Side-chain swaps in a nanobody against an Alcaligenes exported protein

The starting design was a 124-residue nanobody (VHH), modelled against an exported protein from Alcaligenes, or possibly one domain of it. It sat on a group of the target's strands and neighbouring loops, making contact mostly through CDR2 and CDR3. All structures and binding outcomes described here were computed, and none was measured.

Target sequence: MGGALVPMAQAQYVGPSSQKTFTNVEQVTKNAKDDDPVALRGKLVRKVSNETYVFADETGEIQVEIDDKIFPKEPVDANTTVEIVGEMDKAIVGTSEVDVKAITIVR

Starting nanobody: QVQLQESGGGLVQTGGSLRLSCKASGRTSRVYAMAWSRQAPGKQREFVASISVIFGTAYYSGSVKGRFTVSRDNAKETVYLQMNDLKPEDSAVYYCAAAVGGSDVESLDVYDYWGRGTQVTVSS

The two are predicted to dock like this:
Amino acid sequence: MGGALVPMAQAQYVGPSSQKTFTNVEQVTKNAKDDDPVALRGKLVRKVSNETYVFADETGEIQVEIDDKIFPKEPVDANTTVEIVGEMDKAIVGTSEVDVKAITIVR
Amino acid sequence: QVQLQESGGGLVQTGGSLRLSCKASGRTSRVYAMAWSRQAPGKQREFVASISVIFGTAYYSGSVKGRFTVSRDNAKETVYLQMNDLKPEDSAVYYCAAAVGGSDVESLDVYDYWGRGTQVTVSS
Repeated sequence: MGGALVPMAQAQYVGPSSQKTFTNVEQVTKNAKDDDPVALRGKLVRKVSNETYVFADETGEIQVEIDDKIFPKEPVDANTTVEIVGEMDKAIVGTSEVDVKAITIVR
Repeated sequence: QVQLQESGGGLVQTGGSLRLSCKASGRTSRVYAMAWSRQAPGKQREFVASISVIFGTAYYSGSVKGRFTVSRDNAKETVYLQMNDLKPEDSAVYYCAAAVGGSDVESLDVYDYWGRGTQVTVSS
């Protein structure tokens, strides 16, 4: 038996946590900083330019960049539900975007 | 950088069930999808099932849909394959896989890391 130990103050980590992934457009728009991880489920509602799309979920719209090399080979239209994973790219000038690393069609 | 260890394989009779497990370790924070594939002797490796890590969306090959269920315990970084109503055609080495990029989680080409496999044998 260990003797009766005086309770000791537990060390607490009180600094920022980098474990949170933002999971809707509103959270990303309000809270995500450059390079923060993002995971979103919604639709690519229109194409803006080469490799740039507008993504929408129930909470809003945000521009996303999706490299042609990872874009789904199956047809994707404005009614197709997708899941995207990537990182926030905060722009100093111009439009901030999600830099998409992976995209999957939801069936 | 990601290591995958399958377990749960074995010998079962036609109509039986098995549950496979795949434990992921290493740099798993980038993994967005995990999958099961299988390879029978003399055949090409084929897709069985996959699951997205964040949202839990599951995908199945036509040959196993309705009989197999893929699931994930994110806290344990473990993916499961519940295999019910097993047939002799399901006999194969089953491989776990993990993807950190790409788009088609039903294509084996997007998976960057692979386990060593576990044998499933279904006797007639």

Residues are numbered sequentially along each chain, not by an antibody scheme. In CDR1, Y32 rested against target A102. In CDR2, I54 touched target A39, and F55 covered target A39, L40, R41 and E83. The nanobody's S52 and T57 both hydrogen-bonded to target E83, with T57 also reaching target R41, while its Y59 touched target T104 and bonded to the backbone of target I105.

In CDR3, G102 paired backbone to backbone with target I103, and S103 lay by the target loop around I70. The nanobody's V105 leaned on target T104, and its E106 formed a salt bridge with target R107. Each new design carried one nanobody swap and was compared with the current lead, initially the starting design.

The first design carried D109G in CDR3, where the aspartate had no lasting contact with the target. Predicted affinity was essentially unchanged, and the swap was not kept. The glycine made no lasting contact either, suggesting that this side chain and its charge mattered little to the interface.

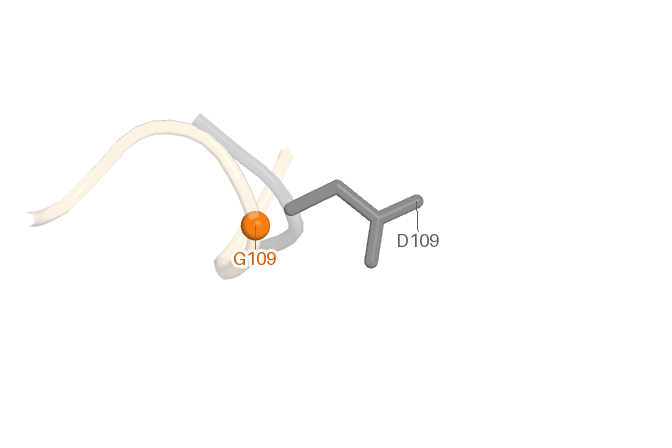
D109G, with no target residue near enough to draw; close-ups show the old side chain in gray, the new one in orange and target residues in blue. In every panel, a dashed line is a polar contact in that particular model; some don't hold up in repeat predictions, and the text doesn't count them.

In CDR2, T57S shortened the threonine that hydrogen-bonded to target R41 and E83. The design scored far below the current lead, and the model could not place it reliably on the target. Serine keeps the hydroxyl but lacks the methyl group, so threonine's branched shape may have helped hold the hydroxyl in position.

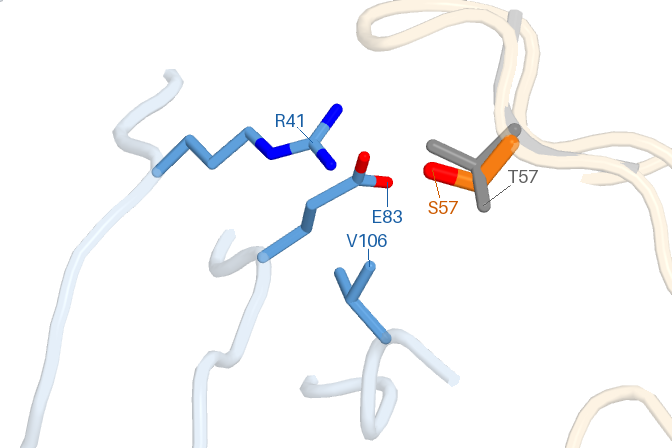
T57S laid onto the earlier design's pose, with target R41, E83 and V106.

S103P replaced the CDR3 serine that bonded to the backbone of target I70 and touched target P72 and I103. This swap was expected to reduce affinity sharply, and no dependable binding mode emerged. Proline cannot donate a hydrogen bond and restricts the backbone, either of which could have disturbed the fit against the target loop.

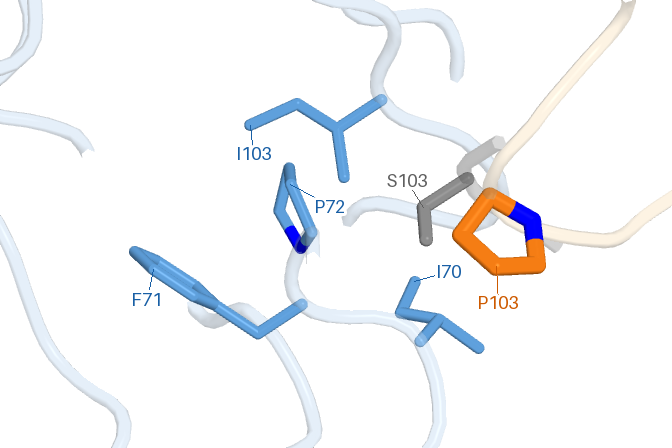
S103P, with target I70, F71, P72 and I103.

T57K put a long, positively charged side chain in place of the threonine bonded to target R41 and E83. It scored far below the current lead, with its position on the target left uncertain. Although lysine could in principle pair with E83, it was probably a poor substitute for a short hydroxyl-bearing residue, and it risked repulsion from R41.

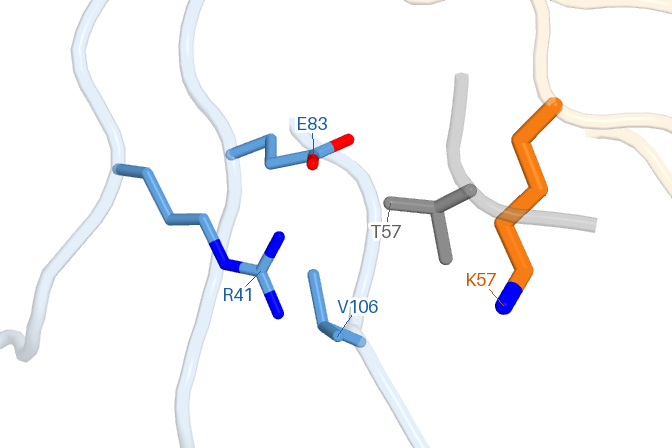
T57K, with target R41, E83 and V106.

G102Y added an aromatic ring to the CDR3 glycine whose backbone paired with target I103. A large reduction in affinity was predicted. No trustworthy complex was obtained, but a plausible reason is that glycine allowed a close approach to the target strand that a bulky side chain prevented.

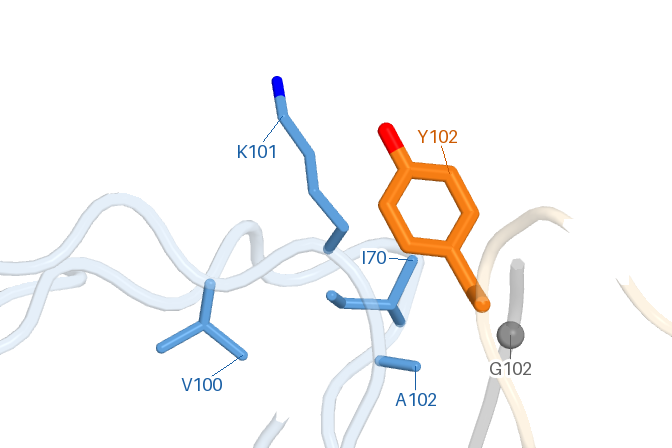
G102Y laid onto the earlier design's pose, with target I70, V100, K101 and A102.

In CDR1, Y32F removed the hydroxyl from the tyrosine resting on target A102. The swap was expected to enhance affinity greatly, and this design became the current lead. F32 touched both A102 and T104 of the target, and the nanobody's G102 gained a backbone hydrogen bond to target K101. Meanwhile T57 lost its bond to target R41, and Y59 no longer touched target T104. Burying a hydroxyl without a partner is costly, so the plain ring may have settled more easily on these small side chains.

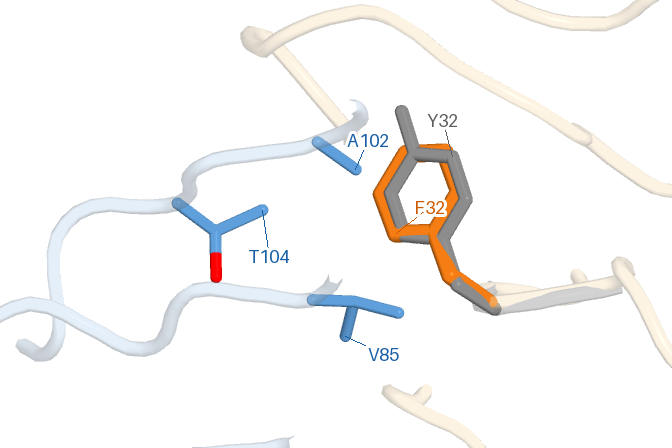
Y32F, with target V85, A102 and T104.

With F32 carried forward, S103L exchanged the serine bonded to the backbone of target I70 for a nonpolar residue. The design scored far below the current lead and could not be docked with any certainty. Leucine might seem suited to nearby target P72 and I103, but its side chain offers no hydrogen bond, and that loss probably outweighed any added hydrophobic contact.

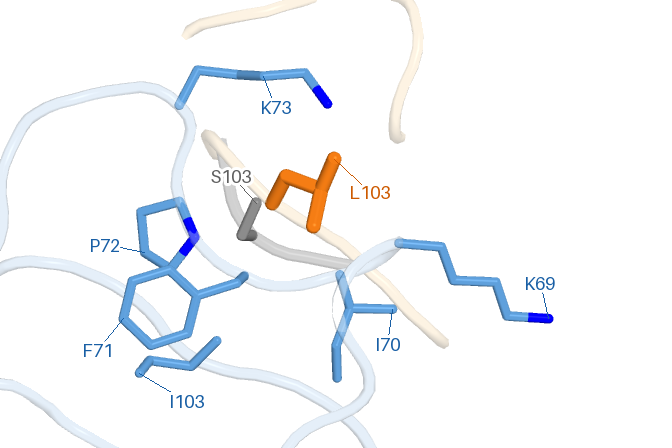
S103L laid onto the earlier design's pose, with target K69, I70, F71, P72, K73 and I103.

S103Y placed tyrosine at the same position, where serine lay against target P72 and I103 and bonded to target I70. Affinity was expected to fall steeply, and the modelled placement was again unreliable. Tyrosine retains a hydroxyl, but at the far end of a rigid ring, where it presumably could not serve the same backbone.

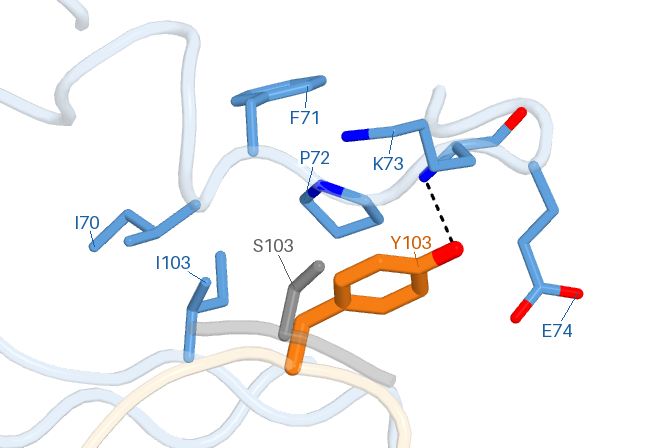
S103Y, with target I70, F71, P72, K73, E74 and I103.

Further along CDR3, E106S replaced the glutamate that formed a salt bridge with target R107. The result scored far below the current lead, and the model did not settle on a convincing arrangement. Serine is short and uncharged, so loss of the charge pair was the likely cause.

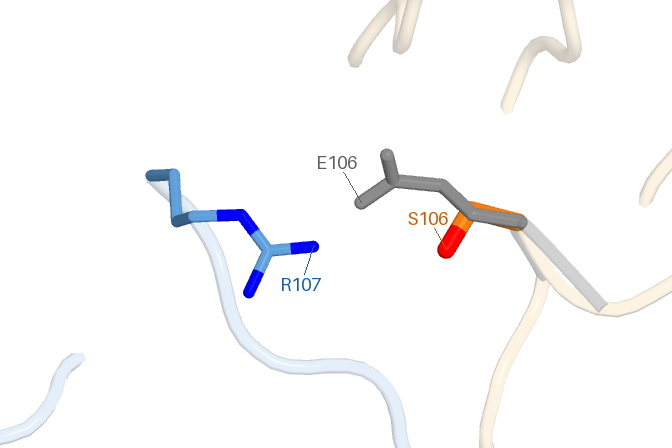
E106S laid onto the earlier design's pose, with target R107.

S52T added a methyl group to the CDR2 serine that hydrogen-bonded to target E83. This design scored above the current lead and took its place. T52 kept the hydrogen bond and also nestled against E83. The branch may have filled a little space and steadied the hydroxyl, echoing the preference for threonine over serine at nanobody position 57.

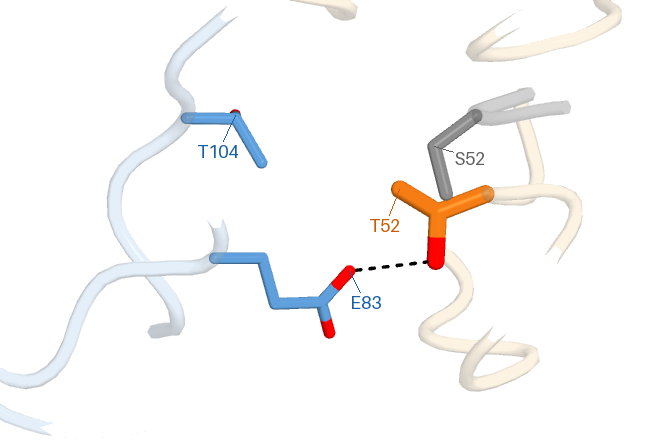
S52T, with target E83 and T104.

S103P was then tried on the design carrying F32 and T52, again replacing the serine that bonded to target I70 and touched target P72 and I103. It was expected to reduce affinity, though less severely than before. P103 touched target I70 but kept none of serine's interactions. F32 gained contact with target I103, while G102 lost its backbone bond to target K101. Nonpolar contact apparently did not repay the missing hydrogen bonds.

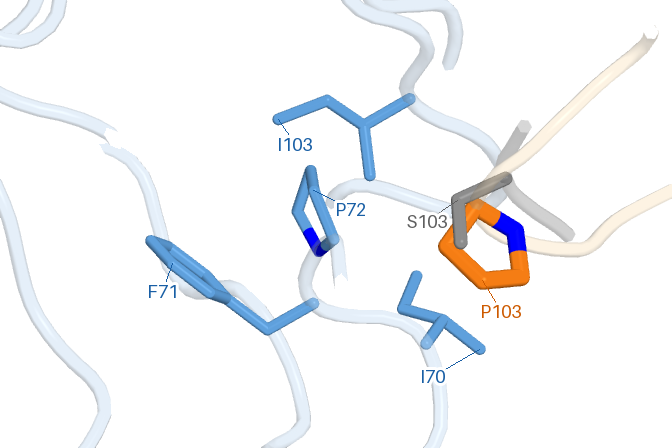
S103P in the F32 and T52 background, with target I70, F71, P72 and I103.

T57K was also repeated in this background, where the threonine still bonded to target E83. The design scored below the current lead. K57 lay against target V106 and bonded to the backbone of target R107, and Y59 regained its contact with target T104. The lysine thus went elsewhere instead of pairing with E83, and its new contacts seemed to be worth less than the bond it gave up.

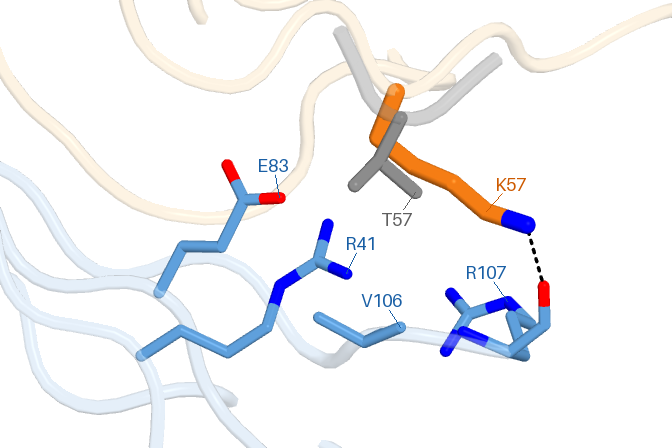
T57K in the F32 and T52 background, with target R41, E83, V106 and R107.

S103R introduced a long, charged side chain in place of the serine bonded to the backbone of target I70. It scored about level with the current lead and was not carried forward. R103 hydrogen-bonded to the backbone of target K69 and F71 and touched target I70 and K73. The nanobody's D104 gained a backbone pairing with target I103, and its V105 a backbone bond to target T104. Arginine showed that a large residue could fit, probably because it is flexible and can donate hydrogen bonds to the loop. Its positive charge lay close to target K73, however, which may have offset the gains.

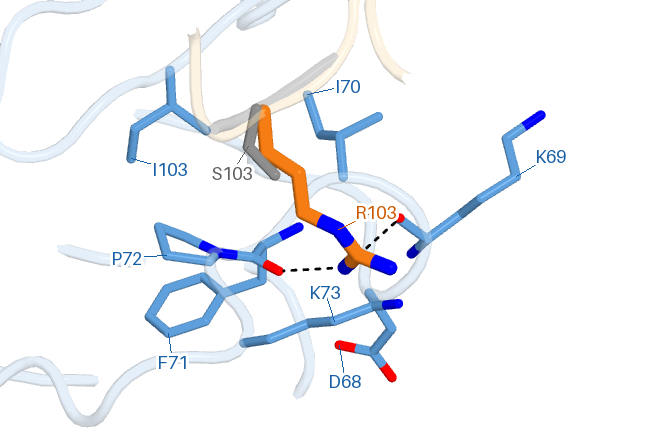
S103R, with target D68, K69, I70, F71, P72, K73 and I103.

G101E gave a side chain to a CDR3 glycine that only grazed target K101 and A102. The swap was expected to enhance affinity, and the design became the current lead. E101 lay against target I70, while T52 kept its hydrogen bond to target E83 but lost the snug contact with it. No salt bridge to target K101 appeared, so the benefit may have come from the side chain covering previously unused surface on I70.

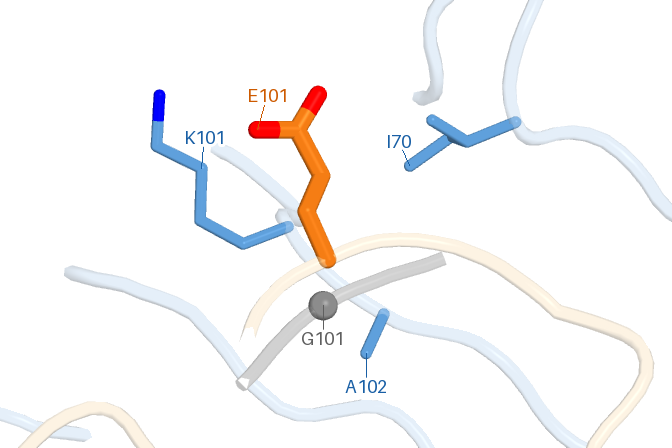
G101E, with target I70, K101 and A102.

On the design carrying F32, T52 and E101, T52R replaced the threonine hydrogen-bonded to target E83. It scored far below the current lead. R52 nevertheless formed a salt bridge with E83, bonded to target T104 and touched both. S103 gained a backbone bond to target T104, while F32 lost its contact with that residue. These contacts alone did not explain so large a drop, although arginine may have crowded a site suited to a small residue.

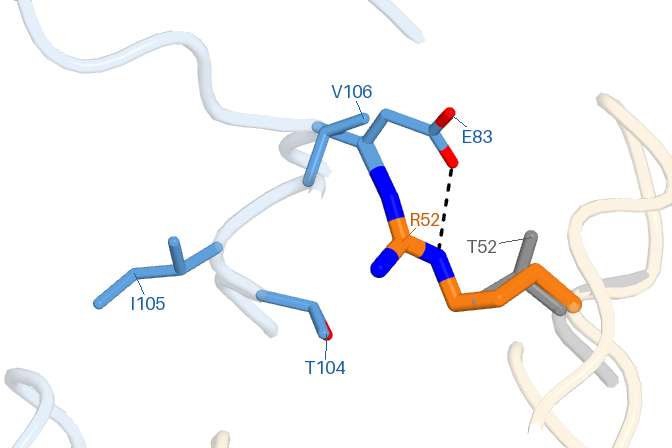
T52R, with target E83, T104, I105 and V106.

G102L replaced the glycine whose backbone now paired with target K101 and I103. A large loss of affinity was predicted. L102 touched target A102, but the backbone pairing disappeared. T52 regained close contact with target E83, whereas F32 came away from target T104, and both E101 and S103 lost their interactions with target I70. As with tyrosine, the side chain probably held CDR3 off the strand, disturbing its neighbours as well.

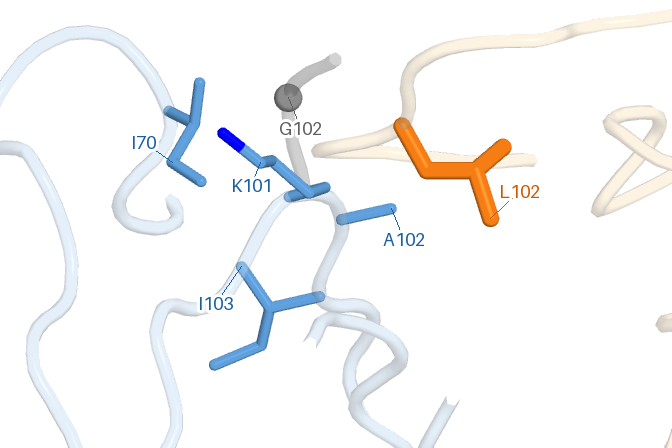
G102L, with target I70, K101, A102 and I103.

E106W put a large aromatic residue in place of the glutamate paired with target R107. The design scored below the current lead. W106 lay against R107 without a salt bridge, and T52 again fitted closely against target E83, but F32 lost target T104 and E101 lost target I70. Together with the serine result, this suggested that contact with the arginine could not replace an opposite charge.

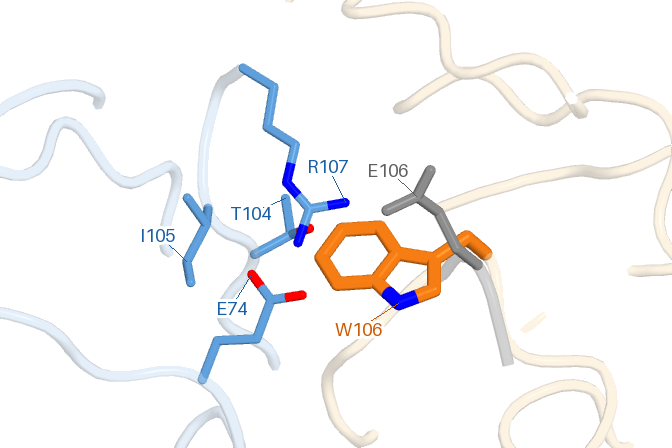
E106W, with target E74, T104, I105 and R107.

The best design overall combined Y32F, S52T and G101E. It scored far above the starting design, and its interface was modelled with confidence, with F32 resting on target V85 as well as A102 and T104.

Final nanobody: QVQLQESGGGLVQTGGSLRLSCKASGRTSRVFAMAWSRQAPGKQREFVASITVIFGTAYYSGSVKGRFTVSRDNAKETVYLQMNDLKPEDSAVYYCAAAVEGSDVESLDVYDYWGRGTQVTVSS

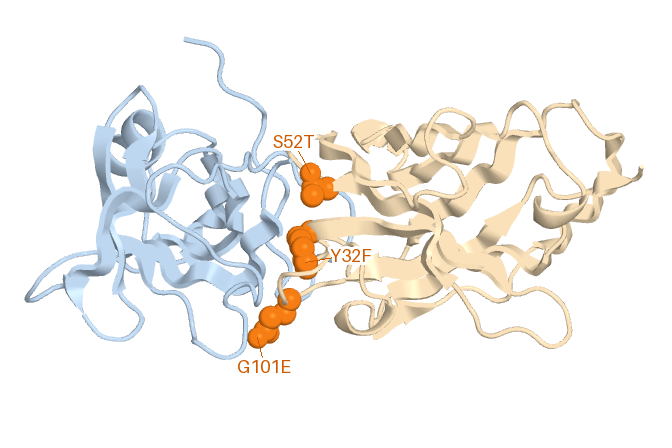
The whole final complex, with the target in pale blue, the nanobody in pale orange and the side chains that differ from the start as orange spheres.

The predictions favored a binder that lay close along the target strand from K101 to I105. This called for glycine at nanobody position 102, leaving the backbone free to pair, and phenylalanine rather than tyrosine at position 32, over target V85, A102 and T104. Target E83 was best served by threonines at nanobody positions 52 and 57, and target R107 by glutamate at position 106. Beside target I70, the predictions favored glutamate over glycine at nanobody position 101 and a residue able to bond to the loop backbone at position 103, where serine and arginine scored alike. The nanobody's I54, F55, Y59 and V105 also contributed contacts but were never varied.

The predictions argued against bulky side chains at nanobody position 102, and against proline, leucine or tyrosine at 103. They also disfavored removing the negative charge at 106, shortening threonine to serine at 57, and placing long basic residues at 52 or 57, even where a salt bridge with target E83 could form.